# Fitting a minibinder to a collagen-like protein from Pontibacter

A phenylalanine, flanked by two others along one strand, lay at the center of this site on a collagen-like protein from Pontibacter. The binder was a 75-residue miniprotein. All structures here were computed, and every outcome reflects a prediction rather than a measured affinity.

Target: MVLAIALGHTACEGDEGPPGPAGAAGAQGPAGPAGPQGQPGESGAARVLDFSVDFEADTAGNYSTGINFAETENFDLTILDSDVVLVYALAGAIDDPEDPESSLLFWSPLPQTYNLEGGGTATYNYAYSRLFLFLFLQSGANLADFPALTDDQVFRLVVVPGDLLNGRKANPTVDLNNYEEVIKYYNIDDSVVRKIQVK

Starting binder: SEVEEQENAIIIRLDDRFYLVDLDNLWVYRFDEEKMRSIGSVEMSGALVGWEITDDSVTAYFADGSSKTFDKSAQ

Structure prediction before any mutation:
Amino acid sequence: MVLAIALGHTACEGDEGPPGPAGAAGAQGPAGPAGPQGQPGESGAARVLDFSVDFEADTAGNYSTGINFAETENFDLTILDSDVVLVYALAGAIDDPEDPESSLLFWSPLPQTYNLEGGGTATYNYAYSRLFLFLFLQSGANLADFPALTDDQVFRLVVVPGDLLNGRKANPTVDLNNYEEVIKYYNIDDSVVRKIQVK
Amino acid sequence: SEVEEQENAIIIRLDDRFYLVDLDNLWVYRFDEEKMRSIGSVEMSGALVGWEITDDSVTAYFADGSSKTFDKSAQ
């Protein structure tokens, strides 16, 4: 029994592939045209970055990691107090039906909870300031038994300047939990996204 | 000392110590800035309703009237 089903697989051989993103893609078209017009302005464009991390246990057995923005090699982003930081976990990948040498990636927002084989759950979550991104993995299980959840975990960071959100993340005009809506609304080019390994 | 509130978390800086209050899973973590990970954590007894910050401590207050103090010697 696979408890972490959010990570899809390439079961698209002889088949049209796994379900599309959010399942709702088949029933509903893209977000409406009410989003920002044209390209982002001068400063304050939204930015996207992939990163991989290892989670490590503390003395209570809780797993965490993080990014010090100023001191992490190749991070190369400046985060302001007014920015909104969004983190998504890779939920799945299928072969691109229009380009067999590429994958279509599916992103689920944090927090994300998985059922564990053998019972119990594990939840990824994050918090941030202008200086740090904190990532933590909470479970009642002994996660030393689950290195697939703690090692080489990949996330996508999206930074939205506060002026694009009118300075308030609590009441956006777009569903920030829907990765495809965010990318479309803020006109983010995610066709090639830089990836770093955080040590 | 500084406090930053987010939808799912609260970050507290007390001198060179960072505390993360996870409001979804009800845990408090102490993060080490150099290791960029938690070096200790405790479970909250219920919903957080407030806190008090001093030079040497942070006290969390919970809806059931209980509290938990984090200080240099305890955490």
């Amino acid at each position: 029994m696979v408890l972490a089903i959010a990570l899809g697989h390439t079961a698209c051989e002889g088949d049209e592939g796994p379900p599309g993103p959010a399942g709702a893609a088949g029933a509903q078209g893209p977000a409406g045209p009410a989003g920002p017009q044209g390209q982002p302005g001068e400063s304050g464009a939204a930015r996207v970055l992939d990163f991989s991390v290892d989670f490590e246990a503390d003395t209570a057995g809780n797993y965490s990691t993080g990014i010090n923005f100023a001191e992490t090699e190749n991070f190369d982003l400046t985060i302001l107090d007014s920015d909104v930081v969004l983190v998504y976990a890779l939920a799945g990948a299928i072969d691109d039906p229009e380009d067999p040498e590429s994958s279509l990636l599916f992103w689920s927002p944090l927090p994300q909870t998985y059922n564990l084989e053998g019972g119990g759950t594990a939840t990824y979550n994050y918090a941030y300031s202008r200086l740090f991104l904190f990532l933590f993995l909470q479970s009642g299980a002994n996660l030393a038994d689950f290195p697939a959840l703690t090692d080489d975990q990949v996330f996508r960071l999206v930074v939205v300047p506060g002026d694009l959100l009118n300075g308030r993340k609590a009441n956006p005009t777009v569903d920030l939990n829907n990765y495809e809506e965010v990318i479309k609304y803020y006109n983010i080019d995610d066709s090639v996204v830089r990836k770093i390994q955080v040590k | 000392s500084e406090v930053e509130e987010q939808e799912n978390a609260i970050i507290i800086r007390l001198d060179d110590r960072f505390y993360l209050v996870d409001l979804d899973n009800l845990w408090v973590y102490r993060f080490d800035e150099e290791k960029m990970r938690s070096i200790g954590s405790v479970e909250m007894s219920g919903a957080l309703v407030g806190w008090e910050i001093t030079d040497d401590s942070v006290t969390a207050y919970f809806a059931d009237g209980s509290s938990k103090t984090f200080d240099k010697s305890a955490q």

That central residue was the target's Phe134, between Phe132 and Phe136. The binder's Ile11, Phe18, Leu20, Phe31 and Met36 gathered around it, while its Ser38 and Ser41 hydrogen-bonded to the target's Asp58.

## Round 1: R13F and S41H

The binder's Arg13, on strand 2, grazed the target's Leu131 and Phe132; Ser41, on strand 5, hydrogen-bonded to Asp58 and Asn62. The replacements likely disfavored complex formation strongly and were dropped. No reliable pose emerged. Histidine may have been too bulky for serine's polar niche, though R13F could also have been responsible.

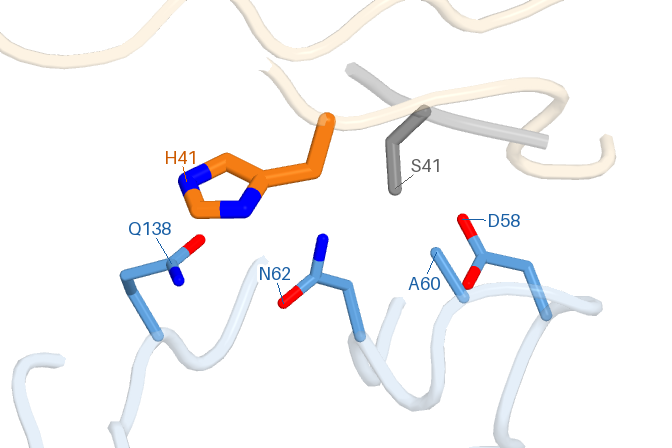
S41H overlaid on the earlier pose near Asp58 and Asn62, with the old side chain gray, the new orange and target residues blue. Here and below, any dashes link polar atoms that lie close in one sampled model; some don't hold up in repeat predictions, and the text doesn't count them.

## Round 2: E4L and S38R

The binder's Glu4, on strand 1, rested against the target's Ser129, and loop residue Ser38 bonded to Asp58 and Ser64. Placed in the running best, the pair shifted predicted binding sharply for the worse. The complex could not be modelled confidently. Arginine complements aspartate in charge, but perhaps needed more room than serine had left.

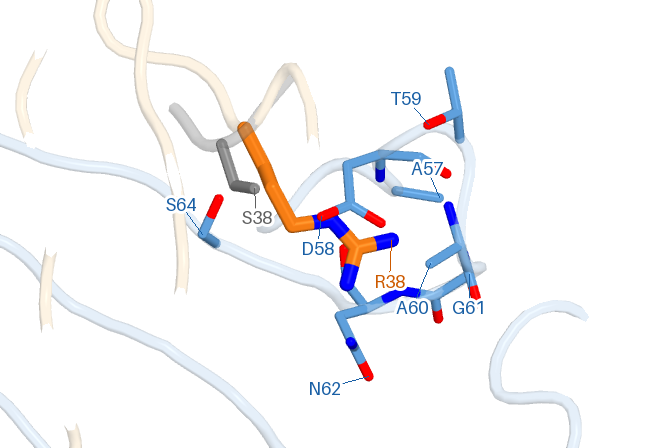
S38R overlaid on the earlier pose near the target's Asp58 and Ser64.

## Round 3: E33D and G40S

The binder's loop residue Glu33 lay against the target's Phe132, while Gly40, on strand 5, brushed Asp58 and Thr59. The prediction for this pair was very unfavorable. Without a dependable pose, I could only suspect that aspartate's shorter reach drew its charge awkwardly close to the ring.

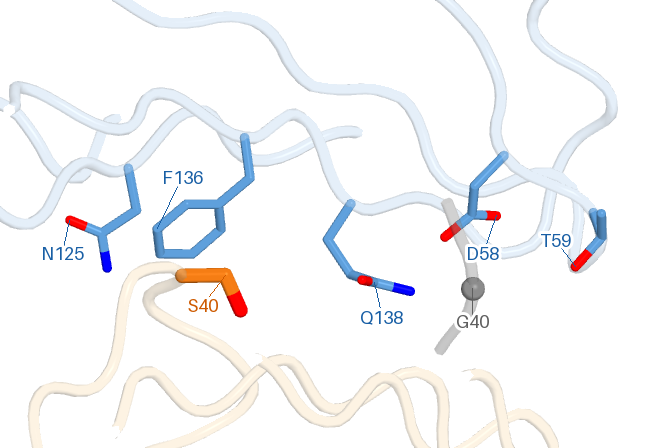
G40S overlaid on the earlier pose near the target's Asp58 and Thr59.

## Round 4: E7S and D22S

The binder's Glu7, in a loop, had no lasting partner; Asp22, on strand 3, touched the target's Phe136. Two serines likely hindered complex formation severely, leaving the starting design in place. No convincing pose formed, and the sparse original contacts did not explain why.

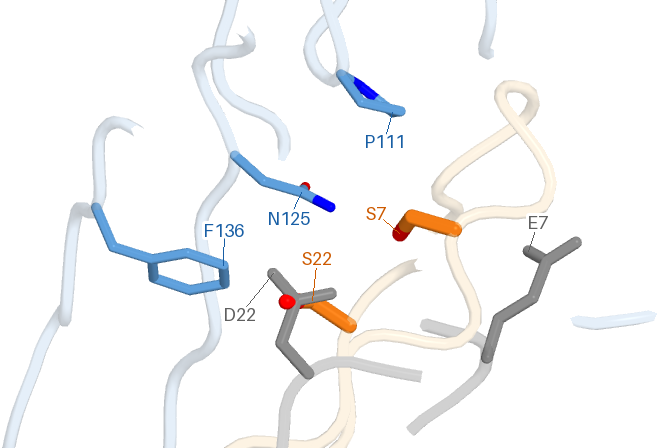
D22S and E7S overlaid on the earlier pose, with the target's Pro111, Asn125 and Phe136.

## Round 5: E33Y, G40T and W51Y

The binder's Glu33 still touched the target's Phe132, and Gly40 skimmed Asp58 and Thr59; Trp51, on strand 6, made no steady contact. These replacements improved predicted binding and became the running best.

In a shifted pose, Tyr33's backbone hydrogen-bonded to the target's Asn68, Thr40 bonded to Thr59, and the binder's Ile39 paired backbones with Thr59. Tyr51 remained uninvolved. The added bonds plausibly secured this edge, although no single replacement could be credited.

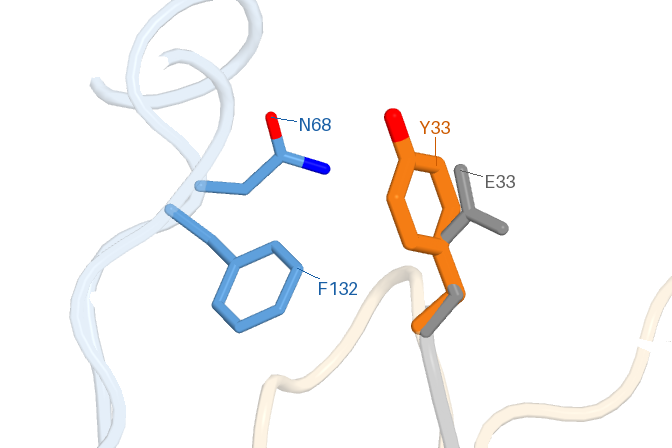
E33Y beside the target's Asn68 and Phe132.

## Round 6: Y33L and T40G

These replacements addressed the binder residues bonded to the target's Asn68 and Thr59. In the computation they had essentially no effect, so Tyr33 and Thr40 stayed. Both bonds disappeared, along with Ile39's backbone pairing, but Leu33 settled against the target's Phe132 and Phe134. Hydrophobic packing may have compensated.

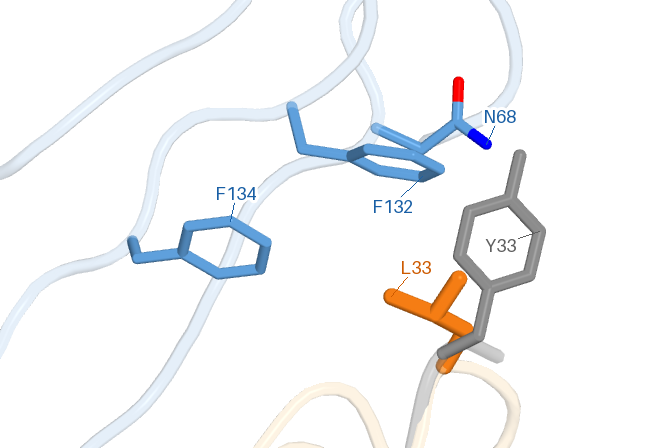
Y33L with the target's Asn68, Phe132 and Phe134.

## Round 7: M36D and S41Q

The binder's loop residue Met36 paired backbones with the target's Gly66 and packed against Ile67, Asn68, Phe132 and Phe134; Ser41 held Asp58 and Asn62. The replacements likely disfavored the complex heavily and were discarded. No trustworthy pose remained. Burying a carboxylate against phenylalanines would be costly, and glutamine may have overreached serine's partners.

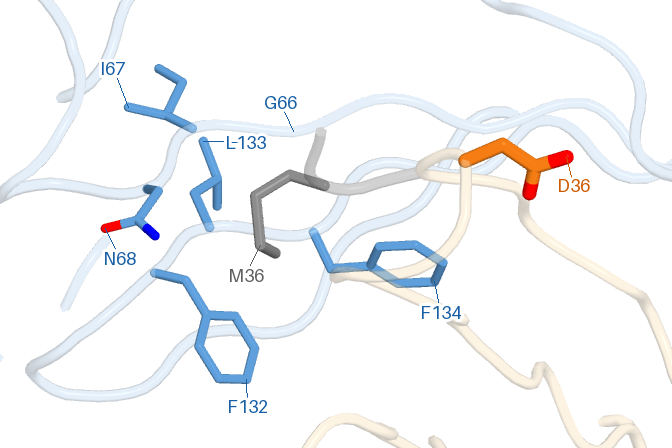
M36D overlaid on the earlier pose near the target's Gly66, Phe132 and Phe134.

## Round 8: Q6I, R37N and I39H

The binder's Gln6, on strand 1, bonded to the target's Tyr128 backbone, loop residue Arg37 formed a salt bridge with Glu56, and Ile39, on strand 5, paired with Thr59. In the running best, the trio greatly weakened predicted binding. The pose became uncertain. Asparagine could not preserve the salt bridge, but any of the three might have mattered.

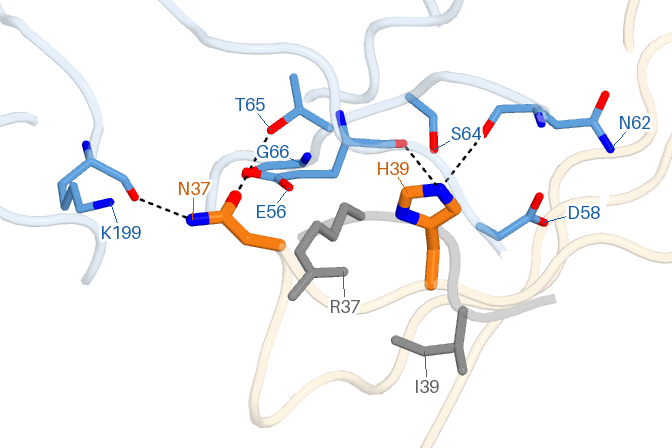
I39H and R37N near the target's Glu56, Asp58 and Ser64.

## Round 9: F18I and L48F

The binder's Phe18, on strand 3, leaned on the target's Phe132; loop residue Leu48 had no stable contact. The predicted verdict was favorable, and both replacements were carried forward.

Ile18 reached both Phe132 and Phe134, while Phe48 stayed off the interface. As the pose moved, the binder's Glu4 bonded to the target's Ser129 but approached the like-charged Asp81, and Gln6 and Ser38 lost bonds to Tyr128 and Ser64. The compact, branched isoleucine perhaps nested better against the rings, though it was never tested alone.

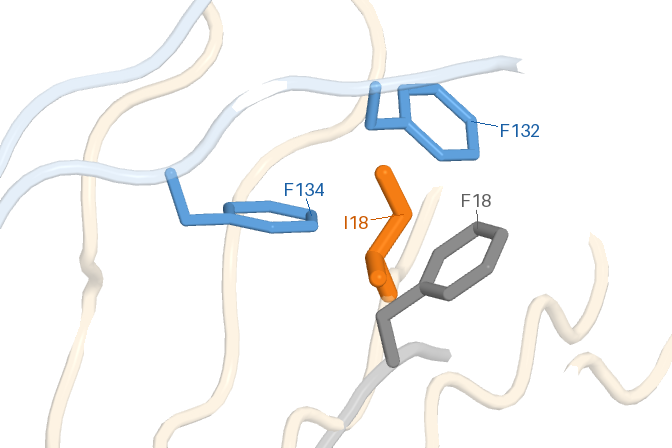
F18I against the target's Phe132 and Phe134.

## Round 10: I11A, F31W and S41A

The binder's Ile11, on strand 2, covered the target's Phe132 and Phe134. Phe31, on strand 4, touched Ser64, Thr65 and Phe134, and Ser41 bonded to Asp58 and Asn62. The set likely impaired complex formation greatly and was not kept. Trp31 retained the same partners, but Ala11 lost Phe132 and Ala41 lost its hydrogen bonds, suggesting the alanines bore the cost.

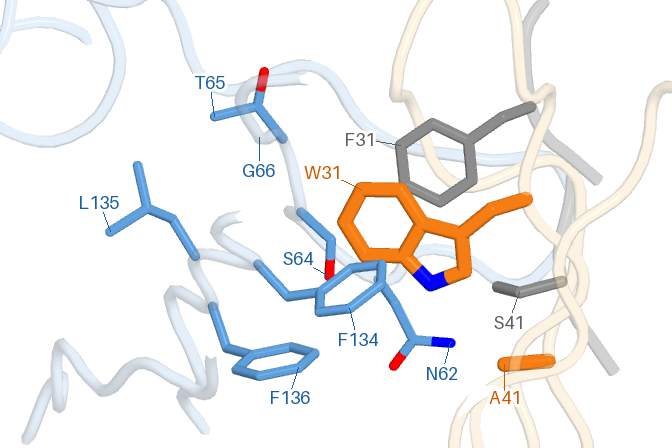
F31W and S41A near the target's Asn62, Ser64, Thr65 and Phe134.

## Round 11: Q6L and R30L

The binder's Gln6 now merely rested on the target's Ser129; Arg30, on strand 4, had no regular partner. The two leucines shifted modelled binding favorably and joined the running best. The pose adjusted, yet Leu6 only grazed Tyr128 and Ser129, and Leu30 made no steady contact, leaving the gain unexplained.

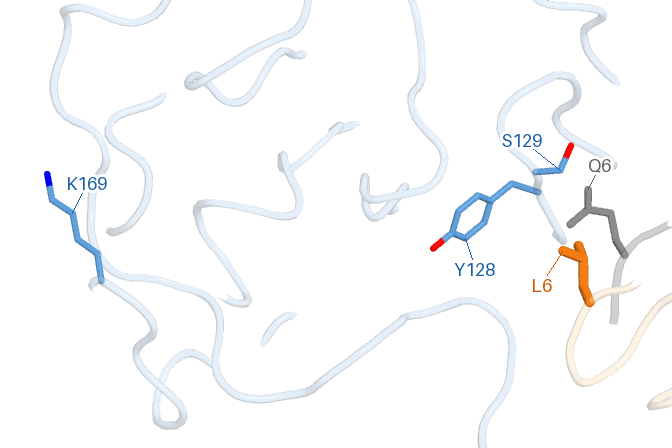
Q6L near the target's Tyr128 and Ser129.

## Round 12: Y33L and T40G

This pair returned on a changed binder, whose Tyr33 now packed against the target's Asn68, Glu71 and Phe132 besides bonding to Asn68. Thr40 still held Thr59. The prediction was strongly unfavorable, and the running best stood.

Leu33 reached only Phe132, Gly40 lost the Thr59 bond, and the binder's Ile11 slipped off Phe132. Compared with round 6, there was apparently more to lose at position 33 and less packing offered in return.

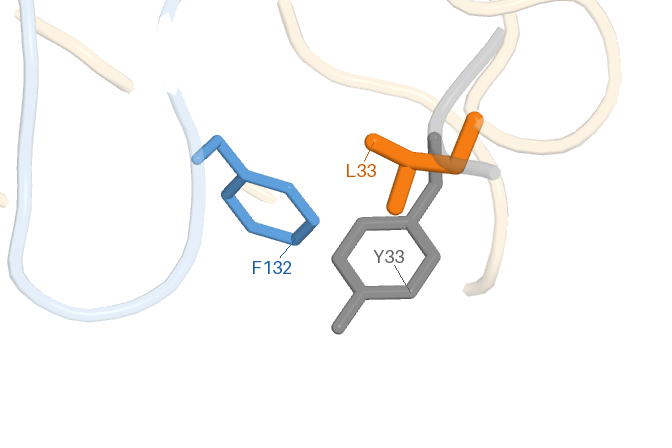
Y33L beside the target's Phe132, with the old binder laid onto the new pose.

## Round 13: E4P, E7D and F31H

The binder's Glu4 bonded to the target's Ser129 near Asp81, Glu7 touched Pro21, and Phe31 lay on Ser64, Thr65 and Phe134. The replacements likely disfavored association markedly and were rejected. Pro4 and Asp7 lost contact, and Tyr33 stopped packing on Asn68 and Glu71. His31 gained a bond to Ser64, but its polar ring may have suited Phe134 less well, and proline may have disturbed strand 1.

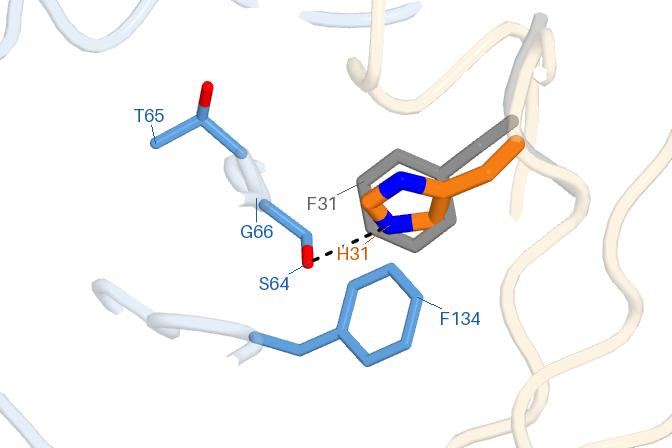
F31H near the target's Ser64 and Phe134, with the old binder laid onto the new pose.

## Round 14: L26Q, W27M and F70L

On binder strand 4, Trp27 packed against the target's Asn62; neither its neighbor Leu26 nor Phe70, on strand 8, made steady contact. Together the replacements moved predicted binding favorably and were retained. Met27 only brushed Asn62, and the other two remained uninvolved. The pose shifted, but the contacts offered no clear explanation.

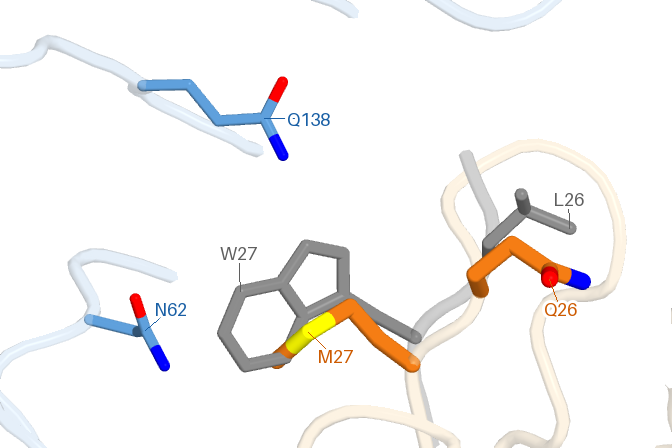
W27M and L26Q near the target's Asn62 and Gln138.

## Round 15: E4D, M36S and S38P

The binder's Glu4 bonded to the target's Ser129, Met36 spanned Gly66 through Asn68, Phe132 and Phe134, and Ser38 held Asp58 and Ser64. The computed outcome was highly unfavorable, so none was adopted.

Asp4 lost its bond while remaining near Asp81, and Ser36 kept only Gly66. Pro38, lacking both hydroxyl and backbone NH, gave up serine's bonds and touched Glu56 instead. These combined losses probably explained the decline.

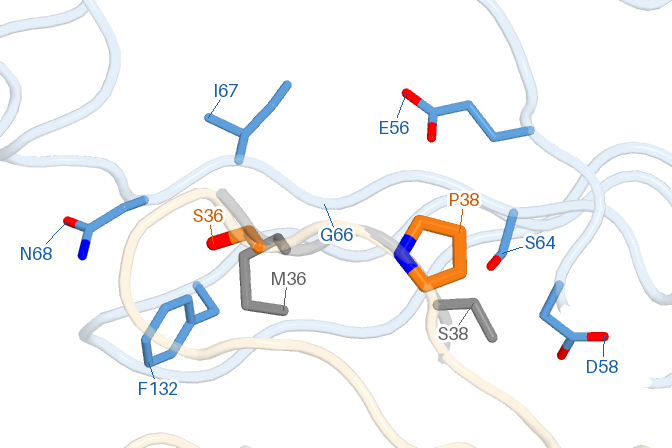
M36S and S38P near the target's Asp58, Gly66 and Phe132, with the old binder laid onto the new pose.

## Round 16: E4R and L20I

The binder's Glu4 sat by the target's Ser129 and Asp81, and Leu20, on strand 3, covered Phe134 and Phe136. The pair likely disfavored complex formation substantially and was set aside. Arg4 did form a salt bridge with Asp81 and a bond to Tyr128's backbone, while Ile20 kept both rings. However, the binder's Ile11 left Phe132, Tyr29 left Ser64, and Tyr33 lost its backbone bond to Asn68. The altered seating may have outweighed the better charge match.

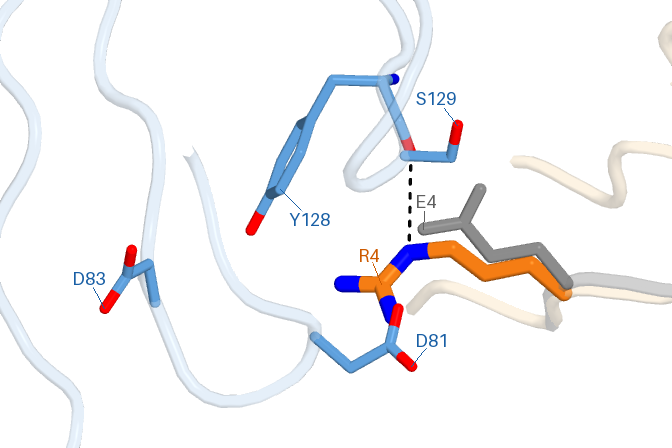
E4R near the target's Asp81, Tyr128 and Ser129, with the old binder laid onto the new pose.

## Round 17: M36W and R37D

The binder's Met36 made backbone bonds to the target's Thr65 and Gly66 alongside its packing; Arg37 now barely reached Glu56, Ser64, Thr65 and Lys199. In the running best, these replacements worsened predicted binding considerably and were not kept. Trp36 preserved the packing and bonded to Leu133 and Lys199, while Asp37 formed a salt bridge with Lys199. Both original backbone bonds vanished, suggesting that the larger ring displaced the loop.

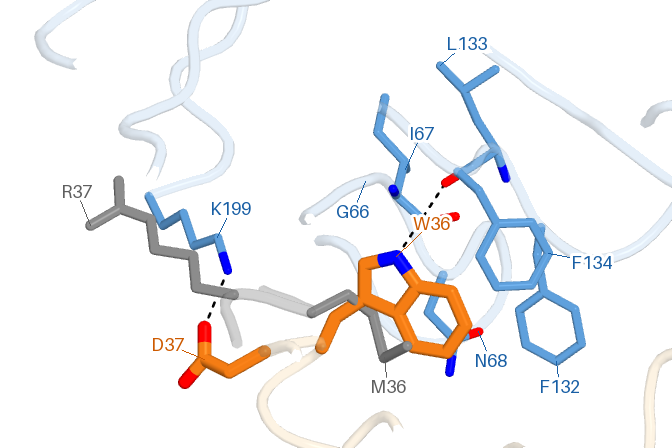
M36W and R37D near the target's Gly66, Phe132, Phe134 and Lys199.

## What the predictions favored

The best design came from round 14 and carried Q6L, F18I, L26Q, W27M, R30L, E33Y, G40T, L48F, W51Y and F70L. Its predicted interface was confident and far better than the starting one.

Final binder: SEVEELENAIIIRLDDRIYLVDLDNQMVYLFDYEKMRSITSVEMSGAFVGYEITDDSVTAYFADGSSKTLDKSAQ

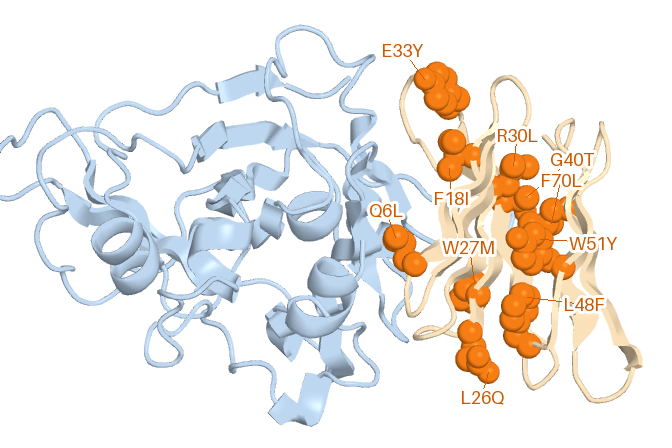
The final complex, with the target pale blue, the binder pale orange and changed side chains as orange spheres.

The predictions favored hydrophobic cover for the target's Phe132, Phe134 and Phe136: aliphatic side chains at binder positions 11, 18 and 20, and aromatics at 29, 31 and 33. Position 36 suited a flexible methionine that packed while its backbone bonded to the target's Thr65 and Gly66. Along the polar edge, the binder's small hydroxyl residues Ser38, Thr40 and Ser41 engaged the target's Asp58, Thr59 and Asn62, supported by Ile39's backbone.

Because replacements always came in groups, the cautions remained inferences. The models argued against charge, bulk or truncation at 36, shrinking Ile11, replacing either serine, and gaining a peripheral salt bridge at the expense of central packing or backbone bonds.